Biochemist: The target is a DUF1877 family protein from Chloroflexota.

Target sequence: MFTLHLETDTGQPCPYWFTETDSKLLCNYVFFEHLWQTGNDPDVIGMLKEHFGLDVEPMLKVASEDLRLEDWLAEGYGDEVEWHKQMEMNRAAWQFPQELVQCLQAFIQALDNSPDVFSRLDDSESYFLEGYFKQDLVDLLRMVEWARDSGVRYVRLSMG

Starting binder, an 87-residue minibinder: MKKGMRKVIFQLRALLRKLKETDDEEEKEDILEEIADVLRELREYIEENDVDEDDREFYRMLKRYYIKLARKYEEKFGTEFPEYLLE

Modelled complex:
Amino acid sequence: MFTLHLETDTGQPCPYWFTETDSKLLCNYVFFEHLWQTGNDPDVIGMLKEHFGLDVEPMLKVASEDLRLEDWLAEGYGDEVEWHKQMEMNRAAWQFPQELVQCLQAFIQALDNSPDVFSRLDDSESYFLEGYFKQDLVDLLRMVEWARDSGVRYVRLSMG
Amino acid sequence: MKKGMRKVIFQLRALLRKLKETDDEEEKEDILEEIADVLRELREYIEENDVDEDDREFYRMLKRYYIKLARKYEEKFGTEFPEYLLE
Repeated sequence: MFTLHLETDTGQPCPYWFTETDSKLLCNYVFFEHLWQTGNDPDVIGMLKEHFGLDVEPMLKVASEDLRLEDWLAEGYGDEVEWHKQMEMNRAAWQFPQELVQCLQAFIQALDNSPDVFSRLDDSESYFLEGYFKQDLVDLLRMVEWARDSGVRYVRLSMG
Repeated sequence: MKKGMRKVIFQLRALLRKLKETDDEEEKEDILEEIADVLRELREYIEENDVDEDDREFYRMLKRYYIKLARKYEEKFGTEFPEYLLE
């Protein structure tokens, strides 16, 4: 399984980590389930966005590994067109820490204010019902606040 | 994470992106078949190698997502997907 982690533009390693799920399940929802969505049917994050009126985009800007074209082709990941698209997505995923802090704070507050929201979702799993999703957001918020308070200019969520 | 798993991830991203961008029903079916082929290759990799439980769980997760996606297109377009594409 892949994990979600926080990169900084300085390369400083974050001293905090996820307490419950090692971020595997959060990565699943912000990176993988989002990719499988087609048409107008929102995934879980999309349903919460619509229900609460949240701007969730900072949380969905998830990069993968930056690779040179030669390495991308040698590994068989795709052609040059797909490489370019992936590197553009990686570059676009860099954001100010405060943008991500505000997104996470709003999401956590919405969940605090509506503790039964997951009971009403058709596709509710124990990850949501038992509060692990919210705990992962709280842990991620702590990491991004550390980056902001450490003077990091840009952060990026990465799967890896 | 093994190199085979990373290759699967990038192939799936490209295919899912194309699926979202196309309006043509016949092209959507072709793309879904390509996704099933990628998942078949991953299953074969897992069966041929001594992979850990996290990698097996990842495959099971991808399989669940594919089935969910394929059923949406089956309902929308009336197209049946042969289950052998995932065997």

Where does it sit?

Structural biologist: Its first and third helices cover a largely helical site, including the target's aromatic Phe2, Phe32, Trp36 and Tyr77. All structures and outcomes here are computed, with each mutation's effect inferred from a predicted complex rather than measured.

Biochemist: The first step mutates the binder with Asp55Glu and Phe58Leu. Is my colleague right to expect poorer binding?

Structural biologist: No, predicted binding is comparable, so the start remains the current lead. In helix three, Leu58 loses target Met1 but still covers Phe2 and Phe32, apparently enough. Position 55 only grazes Met1 either way.

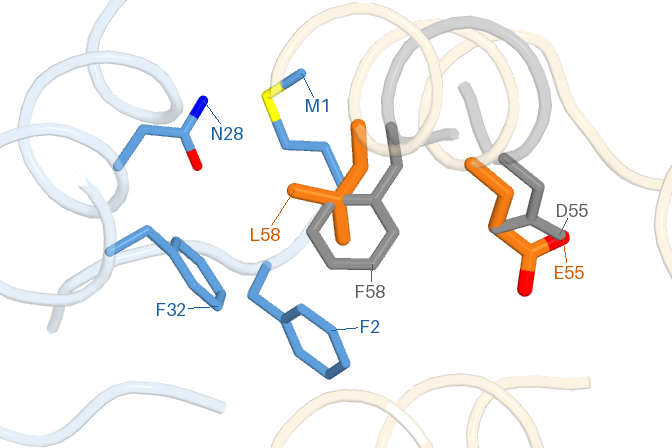
Phe58Leu and Asp55Glu near target Met1, Phe2 and Phe32, with old side chains gray, new ones orange and target residues blue. In every panel, a dashed line is a polar contact in that particular model; some don't hold up in repeat predictions, and the text doesn't count them.

Biochemist: Do Gln11Arg, Lys20Phe and Tyr65Phe weaken or strengthen the grip?

Structural biologist: Neither, as modelled. Phe20 gives up a hydrogen bond to target Gln37's backbone, Phe65 keeps Trp36 while trading Glu33 for Phe32, and position 11 stays peripheral.

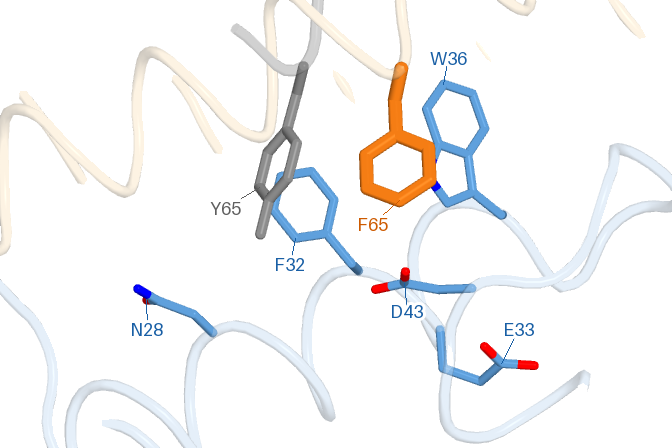
Tyr65Phe beside target Phe32, Glu33 and Trp36.

Biochemist: Would Lys20Leu with Tyr73Phe be a move backward?

Structural biologist: More like standing still, by prediction. Leu20 rests against target Thr38, which Phe73 leaves. Again, lysine's hydrogen bond looks dispensable.

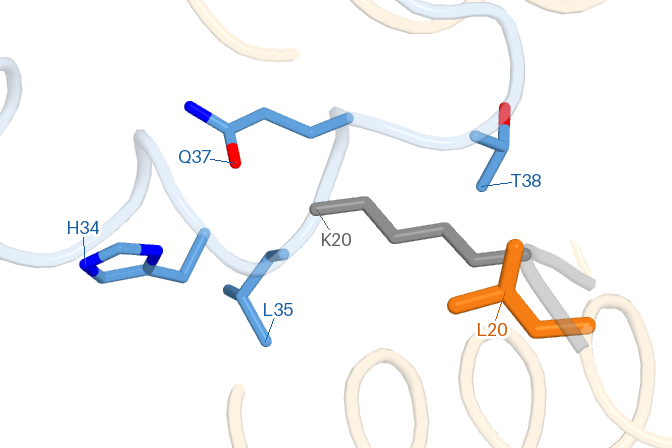
Lys20Leu near target Gln37 and Thr38.

Biochemist: Are Arg17Phe and Met61Phe tolerated without loss of affinity?

Structural biologist: Yes, predicted affinity even improves, making this the current lead. In helix one, Phe17 swaps a salt bridge with target Glu82 for packing against Lys85. Met61 touched only target Asn28, whereas Phe61 also reaches Tyr29 and Phe32. Burying more aromatic surface plausibly helps, though either mutation could be responsible.

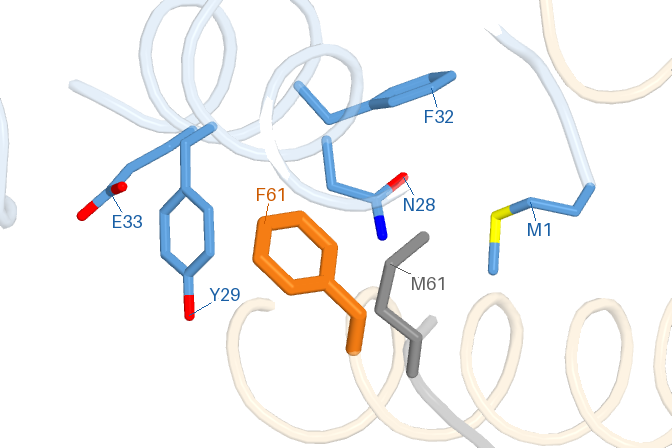
Met61Phe beside target Asn28, Tyr29 and Phe32.

Biochemist: Does Leu16Asp with Phe61His and Tyr66Asn bind more poorly, as my colleague thinks?

Structural biologist: Yes, far more poorly in the prediction. His61 keeps its neighbours and adds a backbone hydrogen bond to target Asn28, but Asp16 and Asn66 both lose Trp36. Uncovering that ring and placing a charge against Leu35 are likely costs.

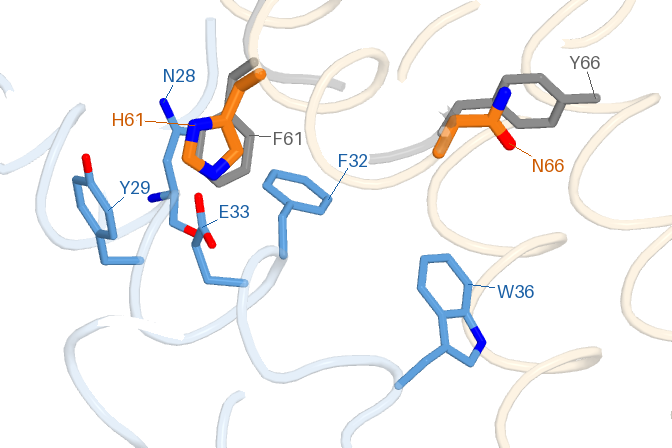
Phe61His and Tyr66Asn near target Asn28, Phe32 and Trp36.

Biochemist: Do Ala14His and Tyr65Asn tighten or loosen the hold?

Structural biologist: The computed hold is essentially unchanged. His14 gains a hydrogen bond to target Glu82, while Asn65 loses one to Glu33 but stays against Trp36. These might offset each other.

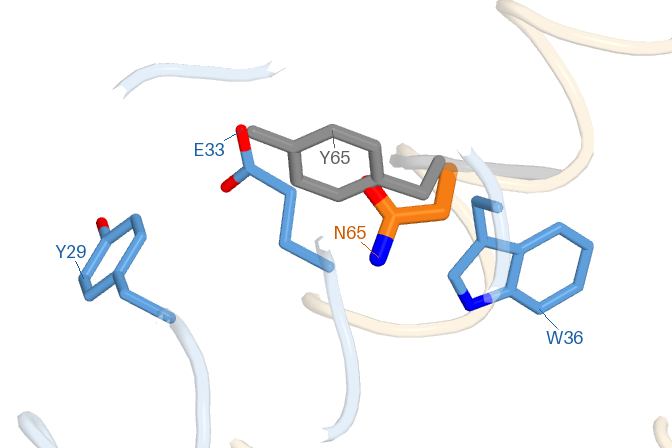
Tyr65Asn near target Glu33 and Trp36.

Biochemist: Would Arg13Tyr, Leu16Phe and Leu69Ser be a setback?

Structural biologist: Yes, predicted binding worsens greatly, and the model cannot place the binder reliably. Arg13 hydrogen-bonded to target Ser64 and Asn90, while both leucines touched Trp36. Rings may crowd positions 13 and 16, and serine offers less hydrophobic cover, but that is conjecture.

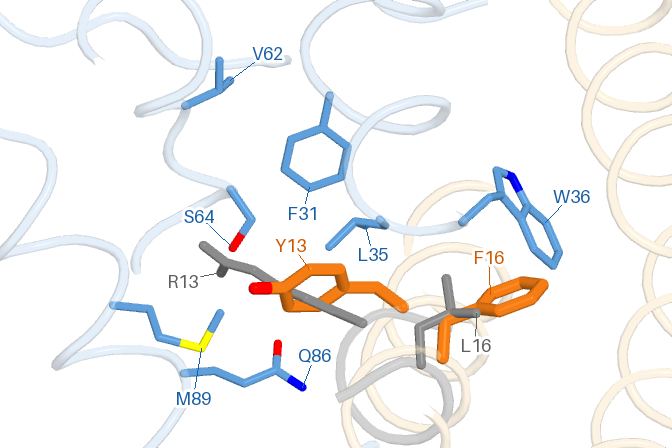
Arg13Tyr and Leu16Phe laid onto the earlier pose, near target Leu35, Trp36 and Gln86.

Biochemist: Does affinity survive Phe10Leu, Arg13Leu and Ala14His?

Structural biologist: Yes, with predicted affinity unchanged, although the binder shifts. Leu10 leaves target Trp72 for Phe2 while keeping Tyr77, Leu13 trades arginine's hydrogen bonds for contact with Phe31, and His14 bonds to Glu82 and Tyr77's backbone. Arginine seems inessential here.

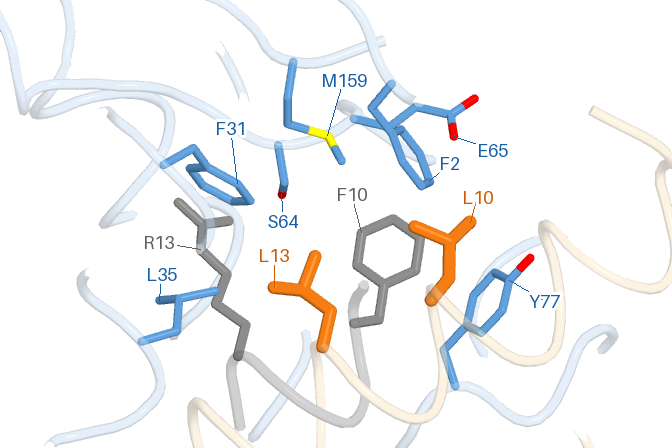
Arg13Leu and Phe10Leu near target Phe2, Phe31 and Tyr77.

Biochemist: My colleague expects weaker binding from Leu16Tyr, Glu57Phe and Arg64His. Do you agree?

Structural biologist: Yes, much weaker as modelled, with no dependable placement. Previously Glu57 touched target Met1, Arg64 paired with Glu125, and Leu16 sat against Leu35 and Trp36. Every replacement of Leu16 so far accompanies a large drop, suggesting a snug fit, though none comes alone.

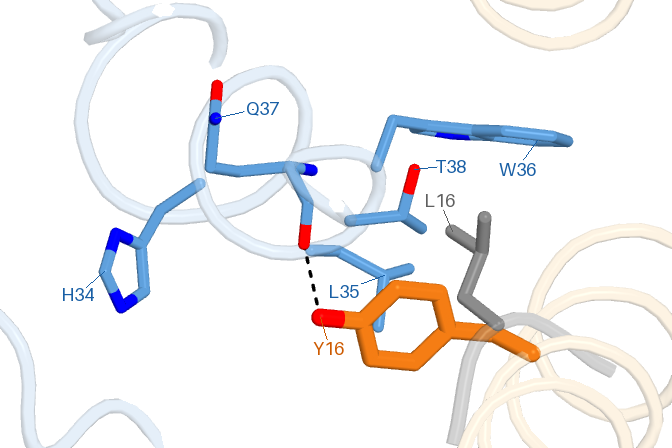
Leu16Tyr near target Leu35 and Trp36.

Biochemist: Is the grip weaker or stronger with Ile9Glu, Arg13Tyr and Tyr66Val?

Structural biologist: Far weaker by prediction, and the pose is again uncertain. Glu9 would put a charge where isoleucine met target Phe2, Phe31, Phe32 and Met159, probably an expensive burial. Tyr13 recurs, and Val66 may fall short of Trp36.

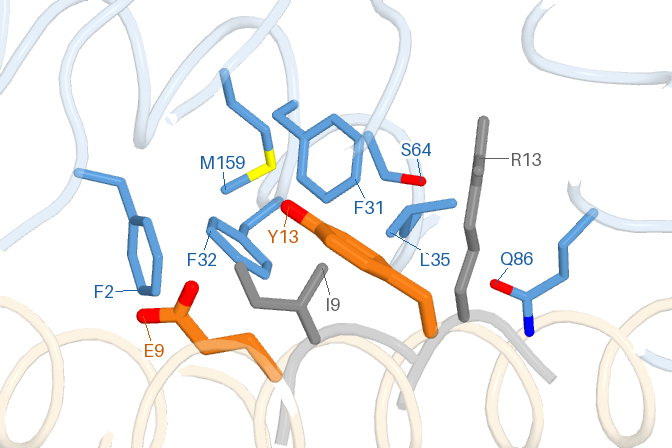
Arg13Tyr and Ile9Glu laid onto the earlier pose, near target Phe2, Phe31, Phe32 and Gln86.

Biochemist: Would Phe10Ala with Arg64Met lose ground?

Structural biologist: No, the prediction stands still. Even alanine touches target Trp72 and Tyr77 and keeps the backbone hydrogen bond to Gln86. Met64 loses the Glu125 salt bridge, so neither that bridge nor the ring looks essential.

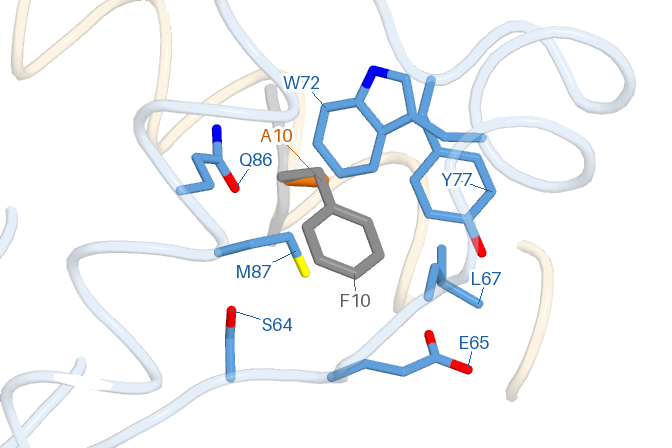
Phe10Ala near target Trp72, Tyr77 and Gln86.

Biochemist: Can the binder take Arg6Met, Arg13Gln and Tyr65Gln without losing affinity?

Structural biologist: Yes, computed affinity improves, and this becomes the current lead. Met6 exchanges a salt bridge with target Glu65 for packing against Phe2, Tyr77 and Met159. Gln13 keeps Leu35 and hydrogen-bonds to Gln86 instead of Ser64 and Asn90. Gln65 loses its hydrogen bond to Glu33 but still touches it and Trp36. Uncharged residues may suit this partly hydrophobic surface, but the credit is shared.

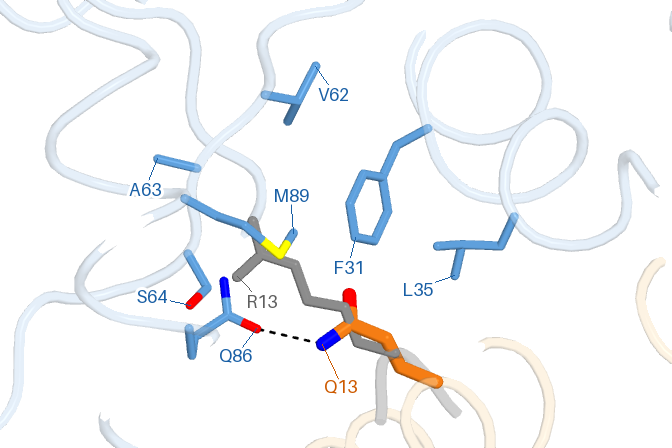
Arg13Gln near target Leu35, Ser64 and Gln86.

Biochemist: Is my colleague right that Met5Arg, Phe10Lys and Leu62Asn bind worse?

Structural biologist: No, modelled binding is comparable. Arg5 still touches target Phe2. Lys10 lies along Trp72 and Tyr77 and hydrogen-bonds to Ser64 and Gln86, suiting its greasy stem and polar tip. Asn62 bonds to Trp36, which leucine only brushed.

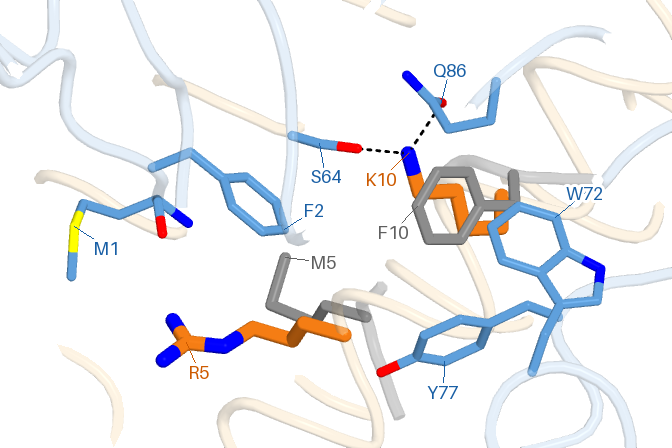
Phe10Lys and Met5Arg near target Phe2, Ser64, Tyr77 and Gln86.

Biochemist: Do Phe10Tyr, Phe17Arg and Gln65Asn weaken or strengthen the interaction?

Structural biologist: Neither, in the prediction. Tyr10 adds a hydrogen bond to target Ser64, Arg17 leaves Met89 and restores the Glu82 salt bridge, and Asn65 loses Glu33. This hints that Phe61 mattered more than Phe17 earlier.

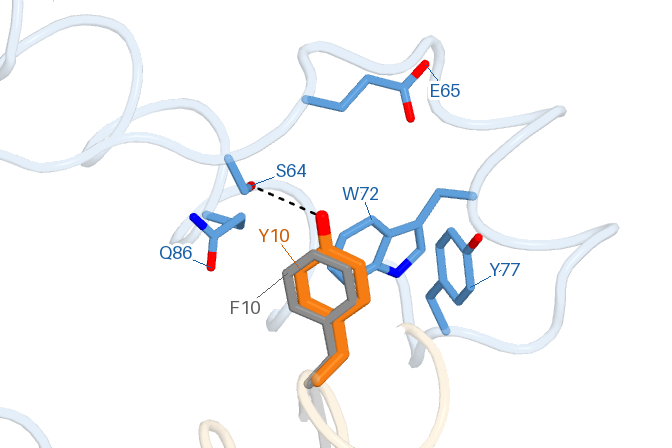
Phe10Tyr near target Ser64, Trp72 and Tyr77.

Biochemist: Would Ile9Phe, Leu62Asn and Arg71Lys set the binder back?

Structural biologist: No, they are a predicted advance and give us the current lead. Ile9 touched target Phe2 and Phe32; Phe9 also reaches Phe31 and Met159. Asn62 bonds to and packs against Trp36, while position 71 makes no lasting contact. Since Asn62 appeared earlier without gain, filling the aromatic cluster is the likelier cause, though unproven.

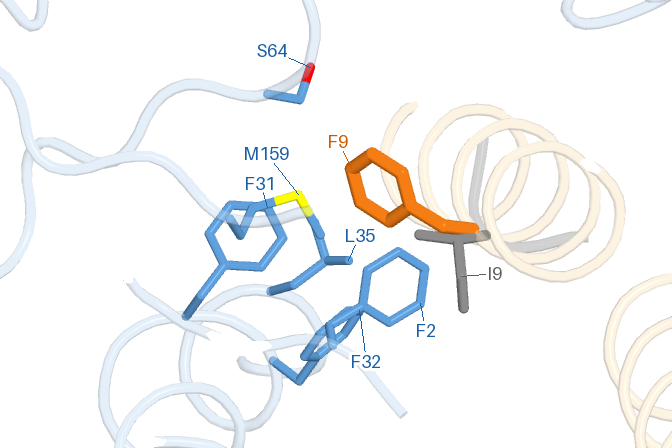
Ile9Phe among target Phe2, Phe31, Phe32 and Met159.

Biochemist: Are Met1Ser, Phe10Lys and Asp52Glu tolerated?

Structural biologist: No, predicted affinity falls sharply. Binder loop positions 1 and 52 stay clear of the target, and Lys10 repeats its previously tolerated contacts. Binder Asp54 nears the like-charged target Asp22, but the contacts do not really explain the drop.

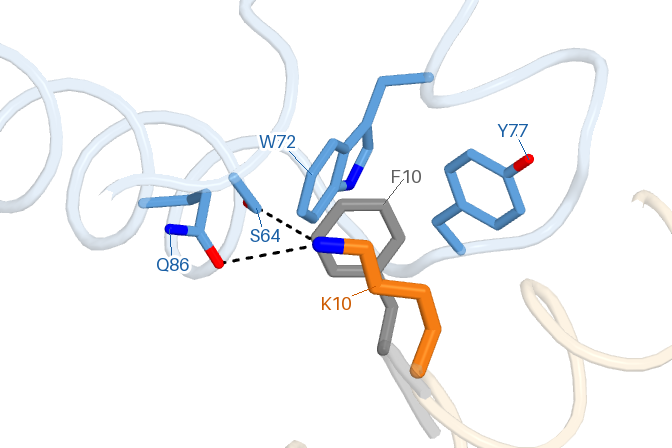
Phe10Lys near target Ser64, Trp72, Tyr77 and Gln86.

Biochemist: My colleague suspects Met6Ala, Phe9Tyr and Ala14Arg bind less well. Is that so?

Structural biologist: Yes, far less well as computed, despite Arg14's new salt bridge with target Glu82. Ala6 loses Phe2 and Tyr9 loses Phe31. Thinner packing and a hydroxyl among hydrophobic rings could both hurt.

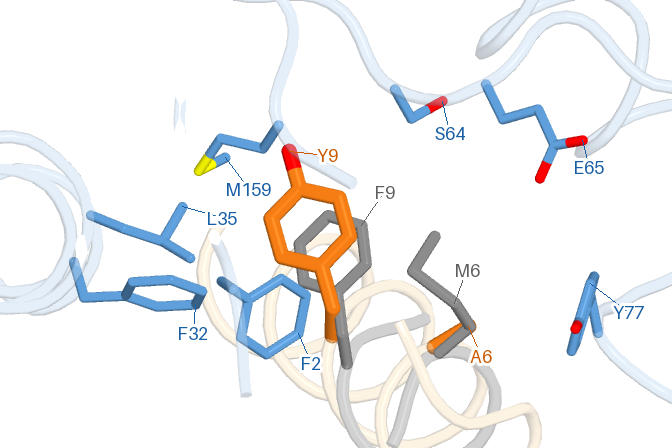
Phe9Tyr and Met6Ala near target Phe2, Phe32, Tyr77 and Met159.

Biochemist: Which design comes out best?

Structural biologist: The one carrying Arg6Met, Ile9Phe, Arg13Gln, Arg17Phe, Met61Phe, Leu62Asn, Tyr65Gln and Arg71Lys. It is predicted to bind far better than the start, with a confidently modelled interface.

Final binder: MKKGMMKVFFQLQALLFKLKETDDEEEKEDILEEIADVLRELREYIEENDVDEDDREFYRFNKRQYIKLAKKYEEKFGTEFPEYLLE

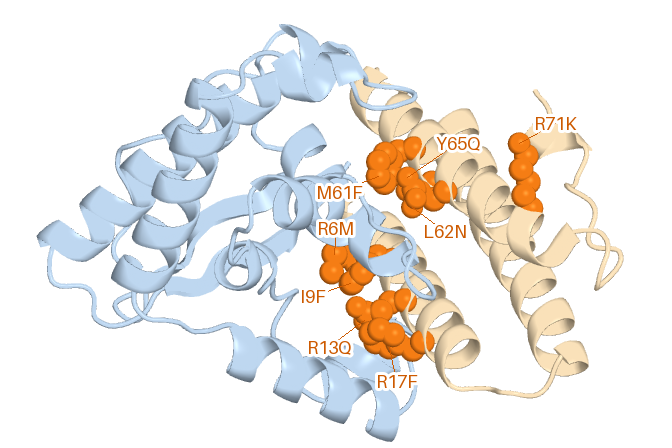
The final complex, with the target pale blue, the binder pale orange and side chains differing from the start as orange spheres.

Biochemist: What does this target want from a binder?

Structural biologist: The predictions favor hydrophobic cover for two target patches. Around Phe2 and Phe32, that means binder Met6, Phe9 and Phe61, with phenylalanine or leucine at 58. Around Leu35 and Trp36, it means keeping binder Leu16, Tyr66 and Leu69, with Gln13 and Asn62 supplying hydrogen bonds. Binder positions 17, 20 and 65 accept varied side chains, as 10 usually does, and extra polar contacts alone promise little. Avoid charge or a hydroxyl at 9, tyrosine at 13, charge or rings at 16, and smaller residues at 66, remembering that each warning comes from mutations made in combination.